The binder covers a patch of beta sheet, with its neighbouring loops and part of a helix, on a DUF7668 domain-containing protein from Hymenobacter. The patch mixes acidic and hydrophobic side chains.

Target, possibly one domain of the protein: MAAGLFLGYLAIMNQHLSALMTQVVIDLVNGNYQKLVDESQEERQKPEWLEEAVRQYPGKLTQPPAEAFDGMDVYEIDGTHQVLAEFDLWVNNEPSDLTVKVLVYQPYENMRYTVWDLLVM

Starting minibinder: MPKKIILVIAKDRDGRLVVVFPTYSSLSASARRAYRDASEEYEDVRIAILALDEKTGRYYVEAVLKRIQ

Predicted complex (target, then binder):
């Protein structure tokens, strides 16, 4: 009984997290850095810092295939109602070590987030 | 003194808290690999982020992370 409800909850959470990360990556690919900062719930990043991180990385940031988001790392943060989602961006149509870290707040359906870091892992 | 230190921590078979691998300055590919490898041997593997309190010079636990995906 409880195991089936937990698996359903996790699947719904992952659907929301994948959709959210997909949108964040679309905005990074399109250079919409101000939008990402404006939508962030906390003052962590600035548009020029995101732009610089992308610009300094060799190659062209490209949209990943949809299935790439199924494999992103998600960490629960003890003592909070937040998760940290990490996605390795695609450059020249290949996975890279340029990683975006996004802090996501409950309830997940509200798509509330903060772009936390964008850096080479 | 780095502003943040990342530890991979776990519990041994006696339930005691252990540091599995050396410290890291970021949640790097090496820390991710260490987390994955530790999960094969230990239970309750976590990532602890220690932050430097610059006034006291002591580290405190800022966050503890557990991978769920």
């Amino acid at each position: 009984m409880a195991a089936g409800l937990f698996l359903g909850y996790l699947a719904i959470m992952n659907q929301h997290l994948s959709a959210l990360m997909t949108q964040v990556v679309i905005d990074l690919v399109n250079g919409n850095y101000q939008k990402l900062v404006d939508e962030s719930q906390e003052e962590r990043q600035k548009p020029e810092w995101l732009e610089e991180a992308v610009r300094q990385y060799p190659g062209k940031l490209t949209q990943p295939p949809a299935e790439a988001f199924d494999g992103m790392d998600v960490y629960e943060i003890d003592g909070t109602h937040q998760v940290l989602a990490e996605f390795d961006l695609w450059v020249n149509n290949e996975p890279s070590d340029l990683t975006v870290k996004v802090l996501v707040y409950q309830p997940y359906e509200n798509m509330r987030y903060t772009v936390w870091d964008l850096l080479v892992m | 003194m780095p502003k943040k230190i990342i530890l991979v921590i776990a519990k041994d078979r006696d339930g005691r808290l252990v540091v599995v691998f050396p410290t890291y300055s970021s949640l790097s590919a090496s820390a991710r690999r260490a987390y994955r490898d530790a999960s094969e041997e230990y239970e309750d593997v976590r990532i602890a982020i220690l932050a430097l309190d610059e006034k006291t010079g002591r580290y405190y636990v800022e966050a503890v992370l557990k991978r769920i995906q």

All structures and binding changes here are a model's predictions, not measurements. The binder starts with its fourth strand paired against the target's V74 to D78 and its helix beside the sheet. Mutations are always in the binder, and each mutant is compared with the parent, the best design so far.

## Mutant 1: R67K

Once R67K is made, the predicted interaction with the target is essentially preserved. In the fourth strand, R67 forms a salt bridge with target D73 and rests against target Y75. Lysine does both, so either long, positive side chain seems to serve. The parent stays.

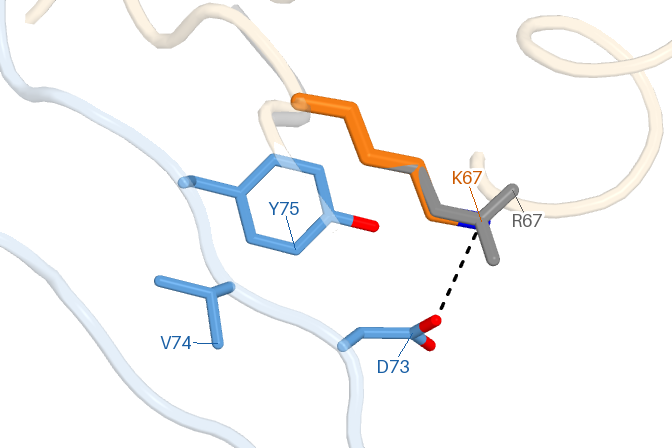
R67K near target D73, V74 and Y75, with the old side chain gray, the new one orange and target residues blue. Here and below, any dashes link polar atoms that lie close in one sampled model; the discussion ignores those that don't recur across predictions.

## Mutant 2: Q69W

The predicted affinity with Q69W is compromised. The binder's terminal glutamine hydrogen-bonds to the target backbone at D70 and V74 and lies against V74. With tryptophan, the model cannot place the binder reliably. A bulky ring may be a poor substitute for a flexible amide here, and the mutation is dropped.

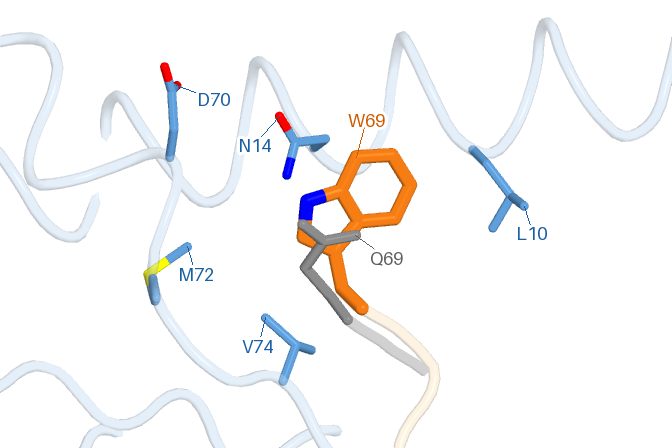
Q69W near target L10, N14, D70, M72 and V74.

## Mutant 3: S28D/I68V

With S28D/I68V, the binder is predicted to hold the target more firmly. Loop position 28 only grazes target M121 either way. In the tail, valine keeps isoleucine's backbone hydrogen bond to target V74 and its packing on V74 and E76, but no longer reaches target M13. These contacts don't explain the gain or say which mutation supplies it. This becomes the parent.

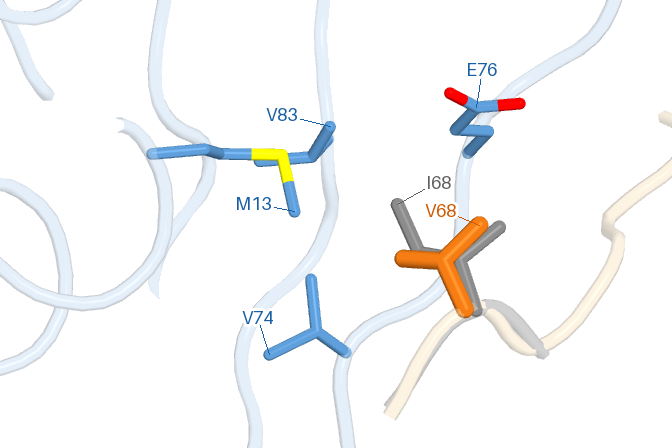
I68V near target M13, V74, E76 and V83.

## Mutant 4: R46W/I47V/Q69F

Under R46W/I47V/Q69F, the modelled interface becomes much weaker. In the parent's third strand, R46 pairs with target D78 and I47 leans on target Y75, while the tail's Q69 hydrogen-bonds to target N14 and nearby backbone. The mutant has no dependable pose. An aromatic at 69 is suspect after Q69W, but the other mutations could contribute. None is kept.

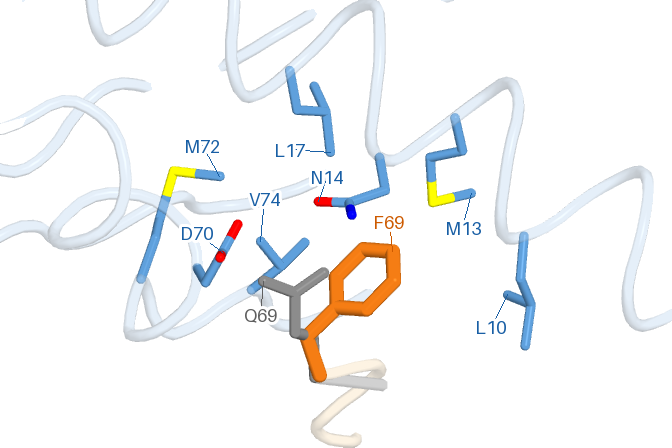
Q69F near target L10, M13, N14, L17, D70, M72 and V74.

## Mutant 5: R32Y

The predicted outcome of R32Y for target engagement is a large loss. From the binder's helix, R32 forms salt bridges with the target's D73, E86 and D88. Tyrosine cannot offset that clustered negative charge, which probably explains why the docking becomes uncertain. Arginine stays.

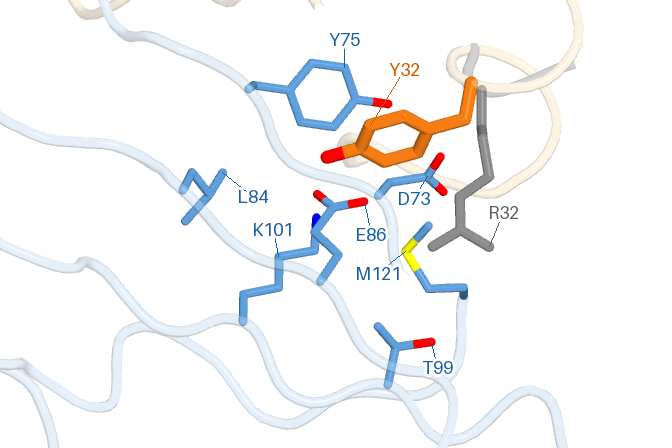
R32Y laid onto the parent's pose, near target D73, Y75, E86 and K101.

## Mutant 6: L27F/K66R/R67K

Here's what L27F/K66R/R67K does in the model: it leaves affinity about unchanged. F27 keeps the loop's backbone hydrogen bond to target K101 and adds packing on target Y75 and E86. R66 adds salt bridges to target E76 and D78, and K67 retains the one to target D73. Binder A29 settles against target M121, while binder I47 leaves Y75. The extra contacts bring no clear benefit, so the parent stays.

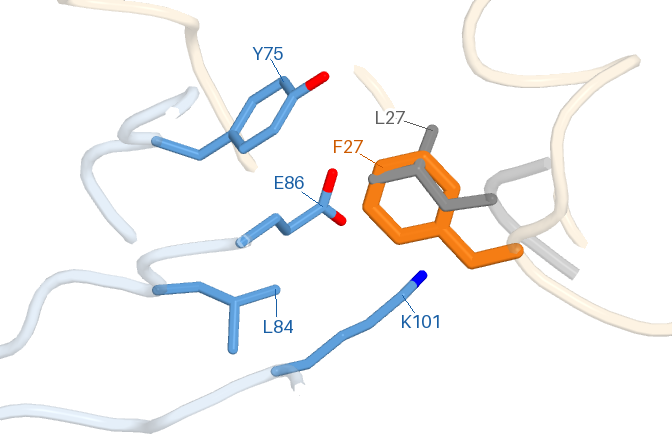
L27F near target Y75, L84, E86 and K101.

## Mutant 7: R32A

Once R32A is made, the predicted interaction is badly undermined. Alanine cannot reach the target's D73, E86 and D88, and no convincing pose emerges. Since a small replacement fares as poorly as tyrosine, lost charge is a likelier cause than crowding. The mutation is discarded.

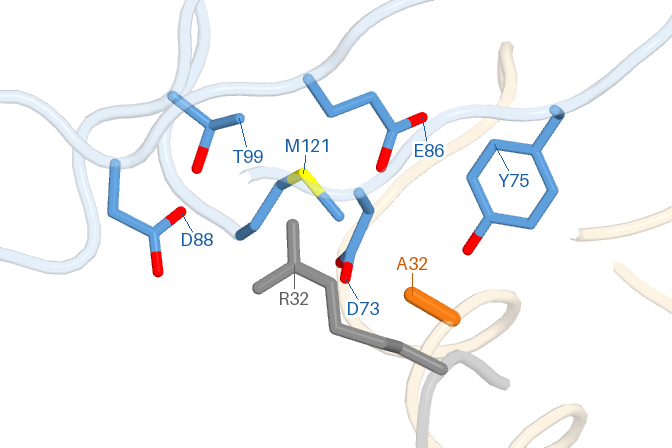
R32A near target D73, Y75, E86, D88 and M121.

## Mutant 8: S39A/V64I

Predicted affinity with S39A/V64I is essentially unaltered. Helix position 39 has no lasting target contact with either residue. In the fourth strand, isoleucine reproduces valine's packing and backbone hydrogen bond with target D78. Both side chains are beta-branched and suit a strand. Neither mutation is adopted here.

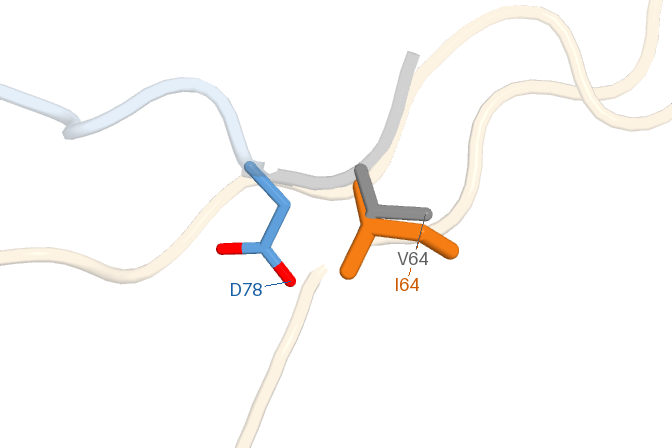
V64I beside target D78.

## Mutant 9: D28E/R32M/R67M

With D28E/R32M/R67M, the binder is expected to hold the target far less firmly. D28 has little contact to lose, but both arginines form salt bridges with target D73, and R32 also serves target E86 and D88. Methionine offers length without charge, and the pose becomes unreliable. Losing R32 could be enough, though the effects aren't separated. The parent stays.

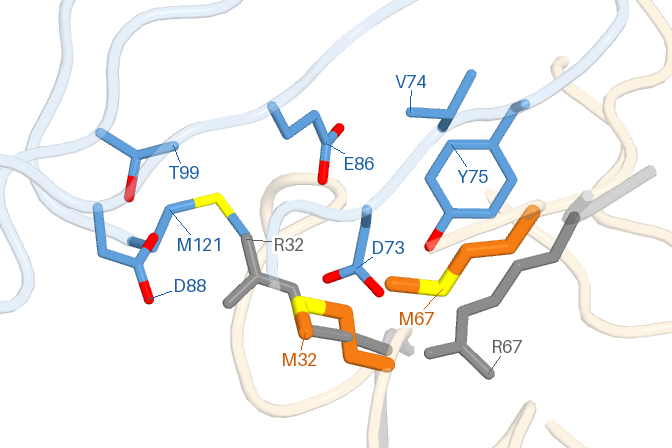
R32M and R67M laid onto the parent's pose, near target D73, Y75, E86 and D88.

## Mutant 10: D28G/R46Q

Under D28G/R46Q, the computed interface becomes much weaker. Glutamine cannot make R46's salt bridge to target D78, and glycine may loosen the loop where D28 brushes target M121. With no trustworthy pose to inspect, either could be responsible. Both are dropped.

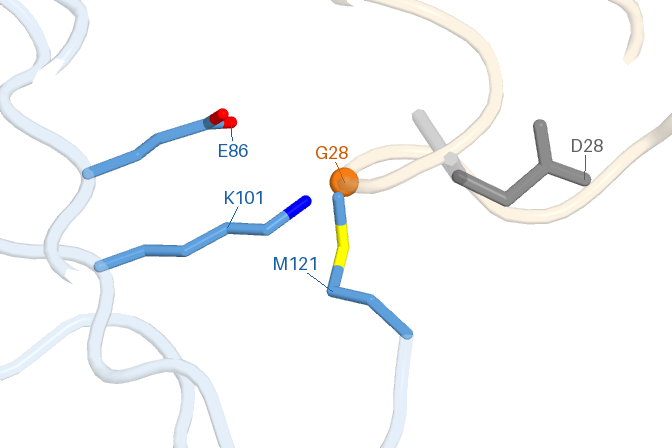
D28G laid onto the parent's pose, near target E86, K101 and M121.

## Mutant 11: A29S/V64I/K66R

The predicted outcome of A29S/V64I/K66R is an improvement. In the helix, A29 hardly meets target M121, whereas serine packs against it and hydrogen-bonds to its backbone. R66 keeps the strand pairing with target E76 and adds a salt bridge to it, while I64 contacts target D78 as before. The new polar contacts plausibly help, but neither is tested alone. All three mutations carry forward.

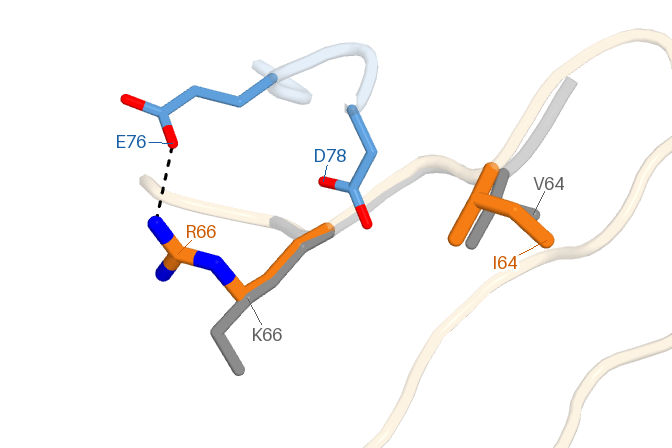
V64I and K66R near target E76 and D78.

## Mutant 12: L27F/E43D

Here's what L27F/E43D does: it raises predicted affinity. Phenylalanine keeps the backbone bond to target K101 and lays its ring against target Y75, while binder I47 loses contact with that tyrosine. Loop position 43 stays off the interface. Aromatic packing is a reasonable explanation, but mutant 6 also has L27F and shows no gain, so context or E43D may matter. This is the new parent.

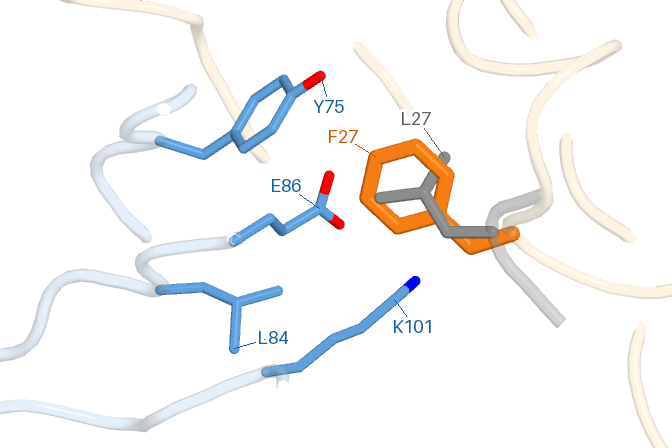
L27F near target Y75, L84, E86 and K101.

## Mutant 13: A31V/R67K/Q69N

Once A31V/R67K/Q69N is made, the predicted interaction is strengthened. Helix position 31 makes no steady target contact, and K67 keeps the salt bridge to target D73. The shorter N69 gives up target N14 and D70 but still hydrogen-bonds to the target backbone at M72 and V74.

Elsewhere, binder F27, I47 and I49 gain packing on target L84, Y75 and W116 respectively, while binder R36 loses a salt bridge to D73. Better hydrophobic seating may explain the gain, though no single mutation can be credited. All three are kept.

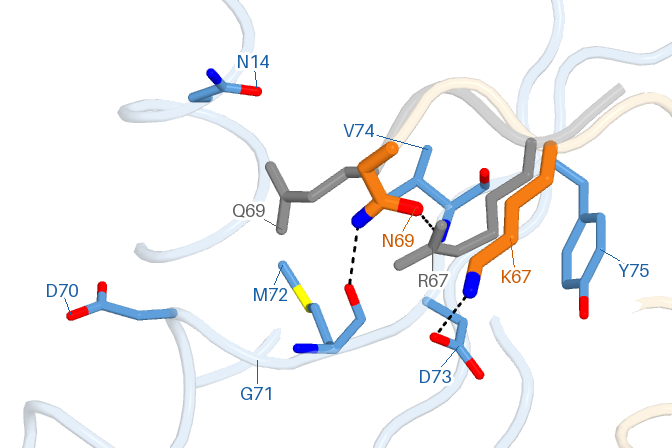
Q69N and R67K near target N14, M72, D73, V74 and Y75.

## Mutant 14: P22E

Predicted affinity with P22E is improved. Position 22, in the second strand, has no steady target contact before or after, so the contacts offer no explanation. Proline lacks the backbone NH used in sheet pairing, and replacing it may help the binder's own fold. E22 joins the parent.

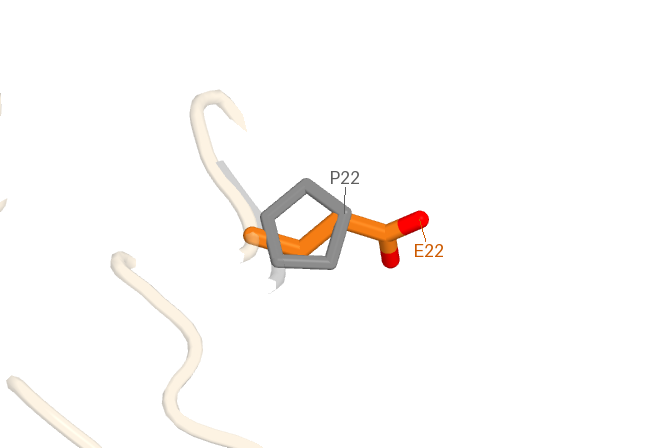
P22E, with no target residue close enough to draw.

## Mutant 15: F27Y/R66M

With F27Y/R66M, the binder is predicted to hold the target far less firmly. Y27 hydrogen-bonds to target E86 and touches target M121, but loses the packing on target Y75. M66 keeps the backbone bond to target E76 while removing a positive charge beside it.

Binder R46 also loses target D78 and binder D28 leaves M121, although binder R36 regains target D73 and binder K4 moves away from the like-charged target R44. The shifted ring, the lost charge or both may outweigh those gains. The parent stays.

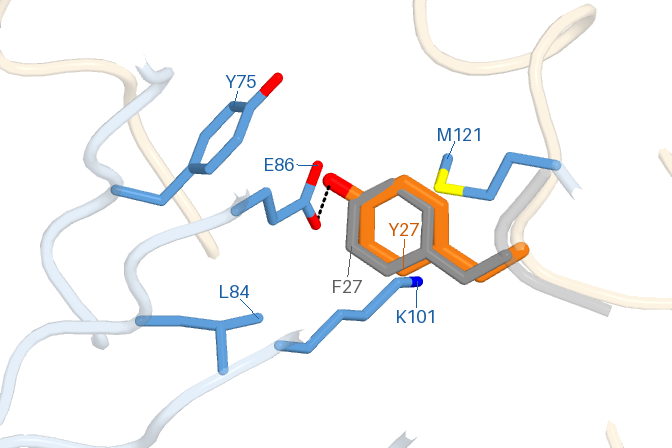
F27Y near target Y75, L84, E86, K101 and M121.

## Mutant 16: R32K/R46N

Under R32K/R46N, the modelled interface becomes neither clearly stronger nor weaker. K32 still pairs with target D73 and E86, though not D88, supporting the idea that charge is what matters here. N46 loses target D78, and binder N69 stops packing on target V74. The R46 salt bridge thus looks dispensable in this background, which cautions against blaming it alone for mutants 4 and 10. Neither mutation is kept.

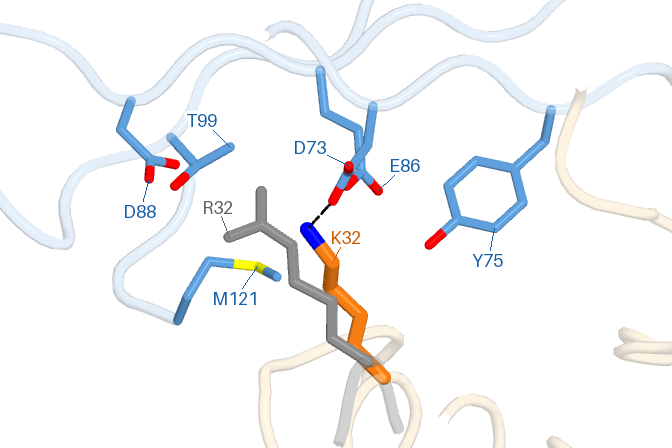
R32K near target D73, Y75, E86, D88 and M121.

## Mutant 17: D28N

The predicted outcome of D28N is no real change. Aspartate and the similarly shaped asparagine both rest against target M121, so this loop position apparently doesn't need a negative charge. D28 stays.

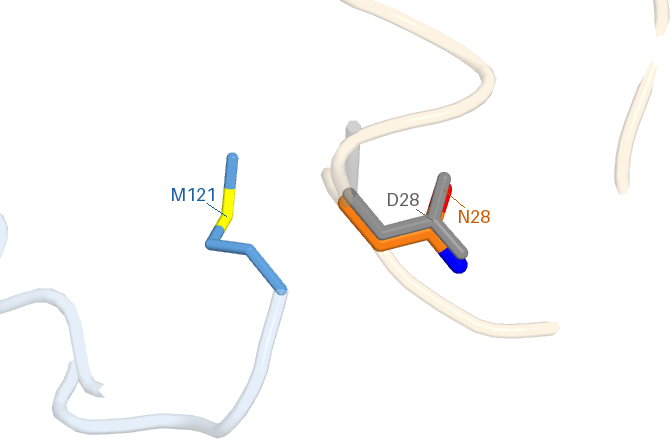
D28N beside target M121.

## Mutant 18: I64L/R66Q

Here's what I64L/R66Q does: it lowers predicted affinity. Both positions keep their backbone bonds to target D78 and E76, and L64 still packs on D78, but binder E62 loses its salt bridge to target R44. Leucine favors strands less than isoleucine, and glutamine removes a charge near acidic residues. Either could contribute, and both are dropped.

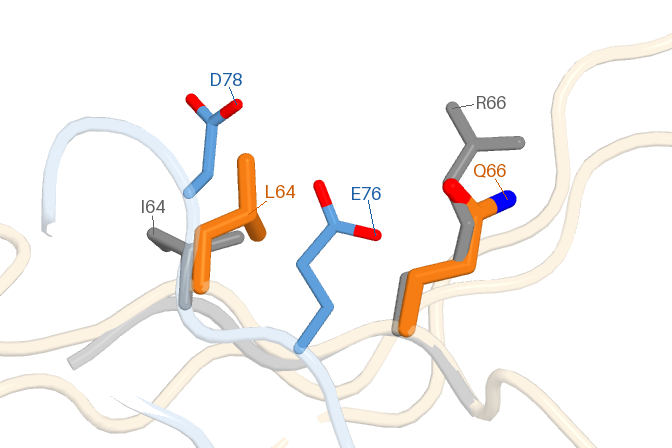
I64L and R66Q near target E76 and D78.

## The overall best design

Mutant 14 is the best design, predicted to bind far better than the start. It carries P22E/L27F/S28D/A29S/A31V/E43D/V64I/K66R/R67K/I68V/Q69N.

Final sequence: MPKKIILVIAKDRDGRLVVVFETYSSFDSSVRRAYRDASEEYDDVRIAILALDEKTGRYYVEAILRKVN

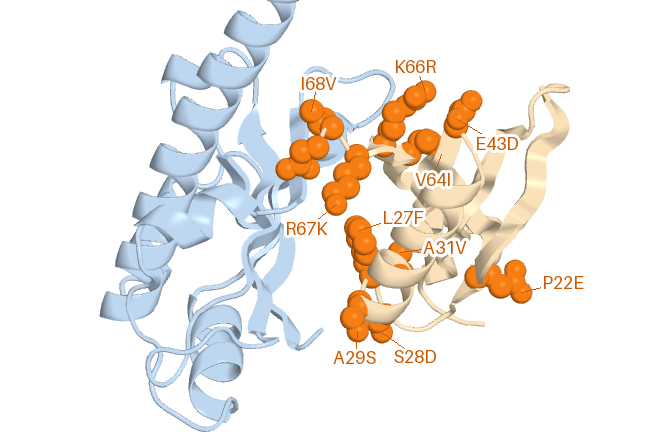
The final complex, with the target pale blue, the binder pale orange and side chains that differ from the start as orange spheres.

Above all, the predictions favor a positive side chain at binder position 32, facing the target's D73, E86 and D88. Arginine reaches the whole cluster and lysine appears tolerated, whereas every uncharged replacement tried comes with a large predicted loss.

They also favor pairing binder positions 64 to 69 with the target backbone from M72 to D78. That stretch does well with a beta-branched residue at 64, positive residues at 66 and 67, valine at 68 and a small amide at 69. Binder F27, I47 and L65 supply hydrophobic cover for target Y75, and binder S29 hydrogen-bonds to target M121. Away from the interface, glutamate is preferred to proline at 22.

Avoid neutralizing position 32 or placing a large aromatic at 69. Be wary too of uncharged residues at 66 and tyrosine at 27, although that evidence comes only from combined mutations.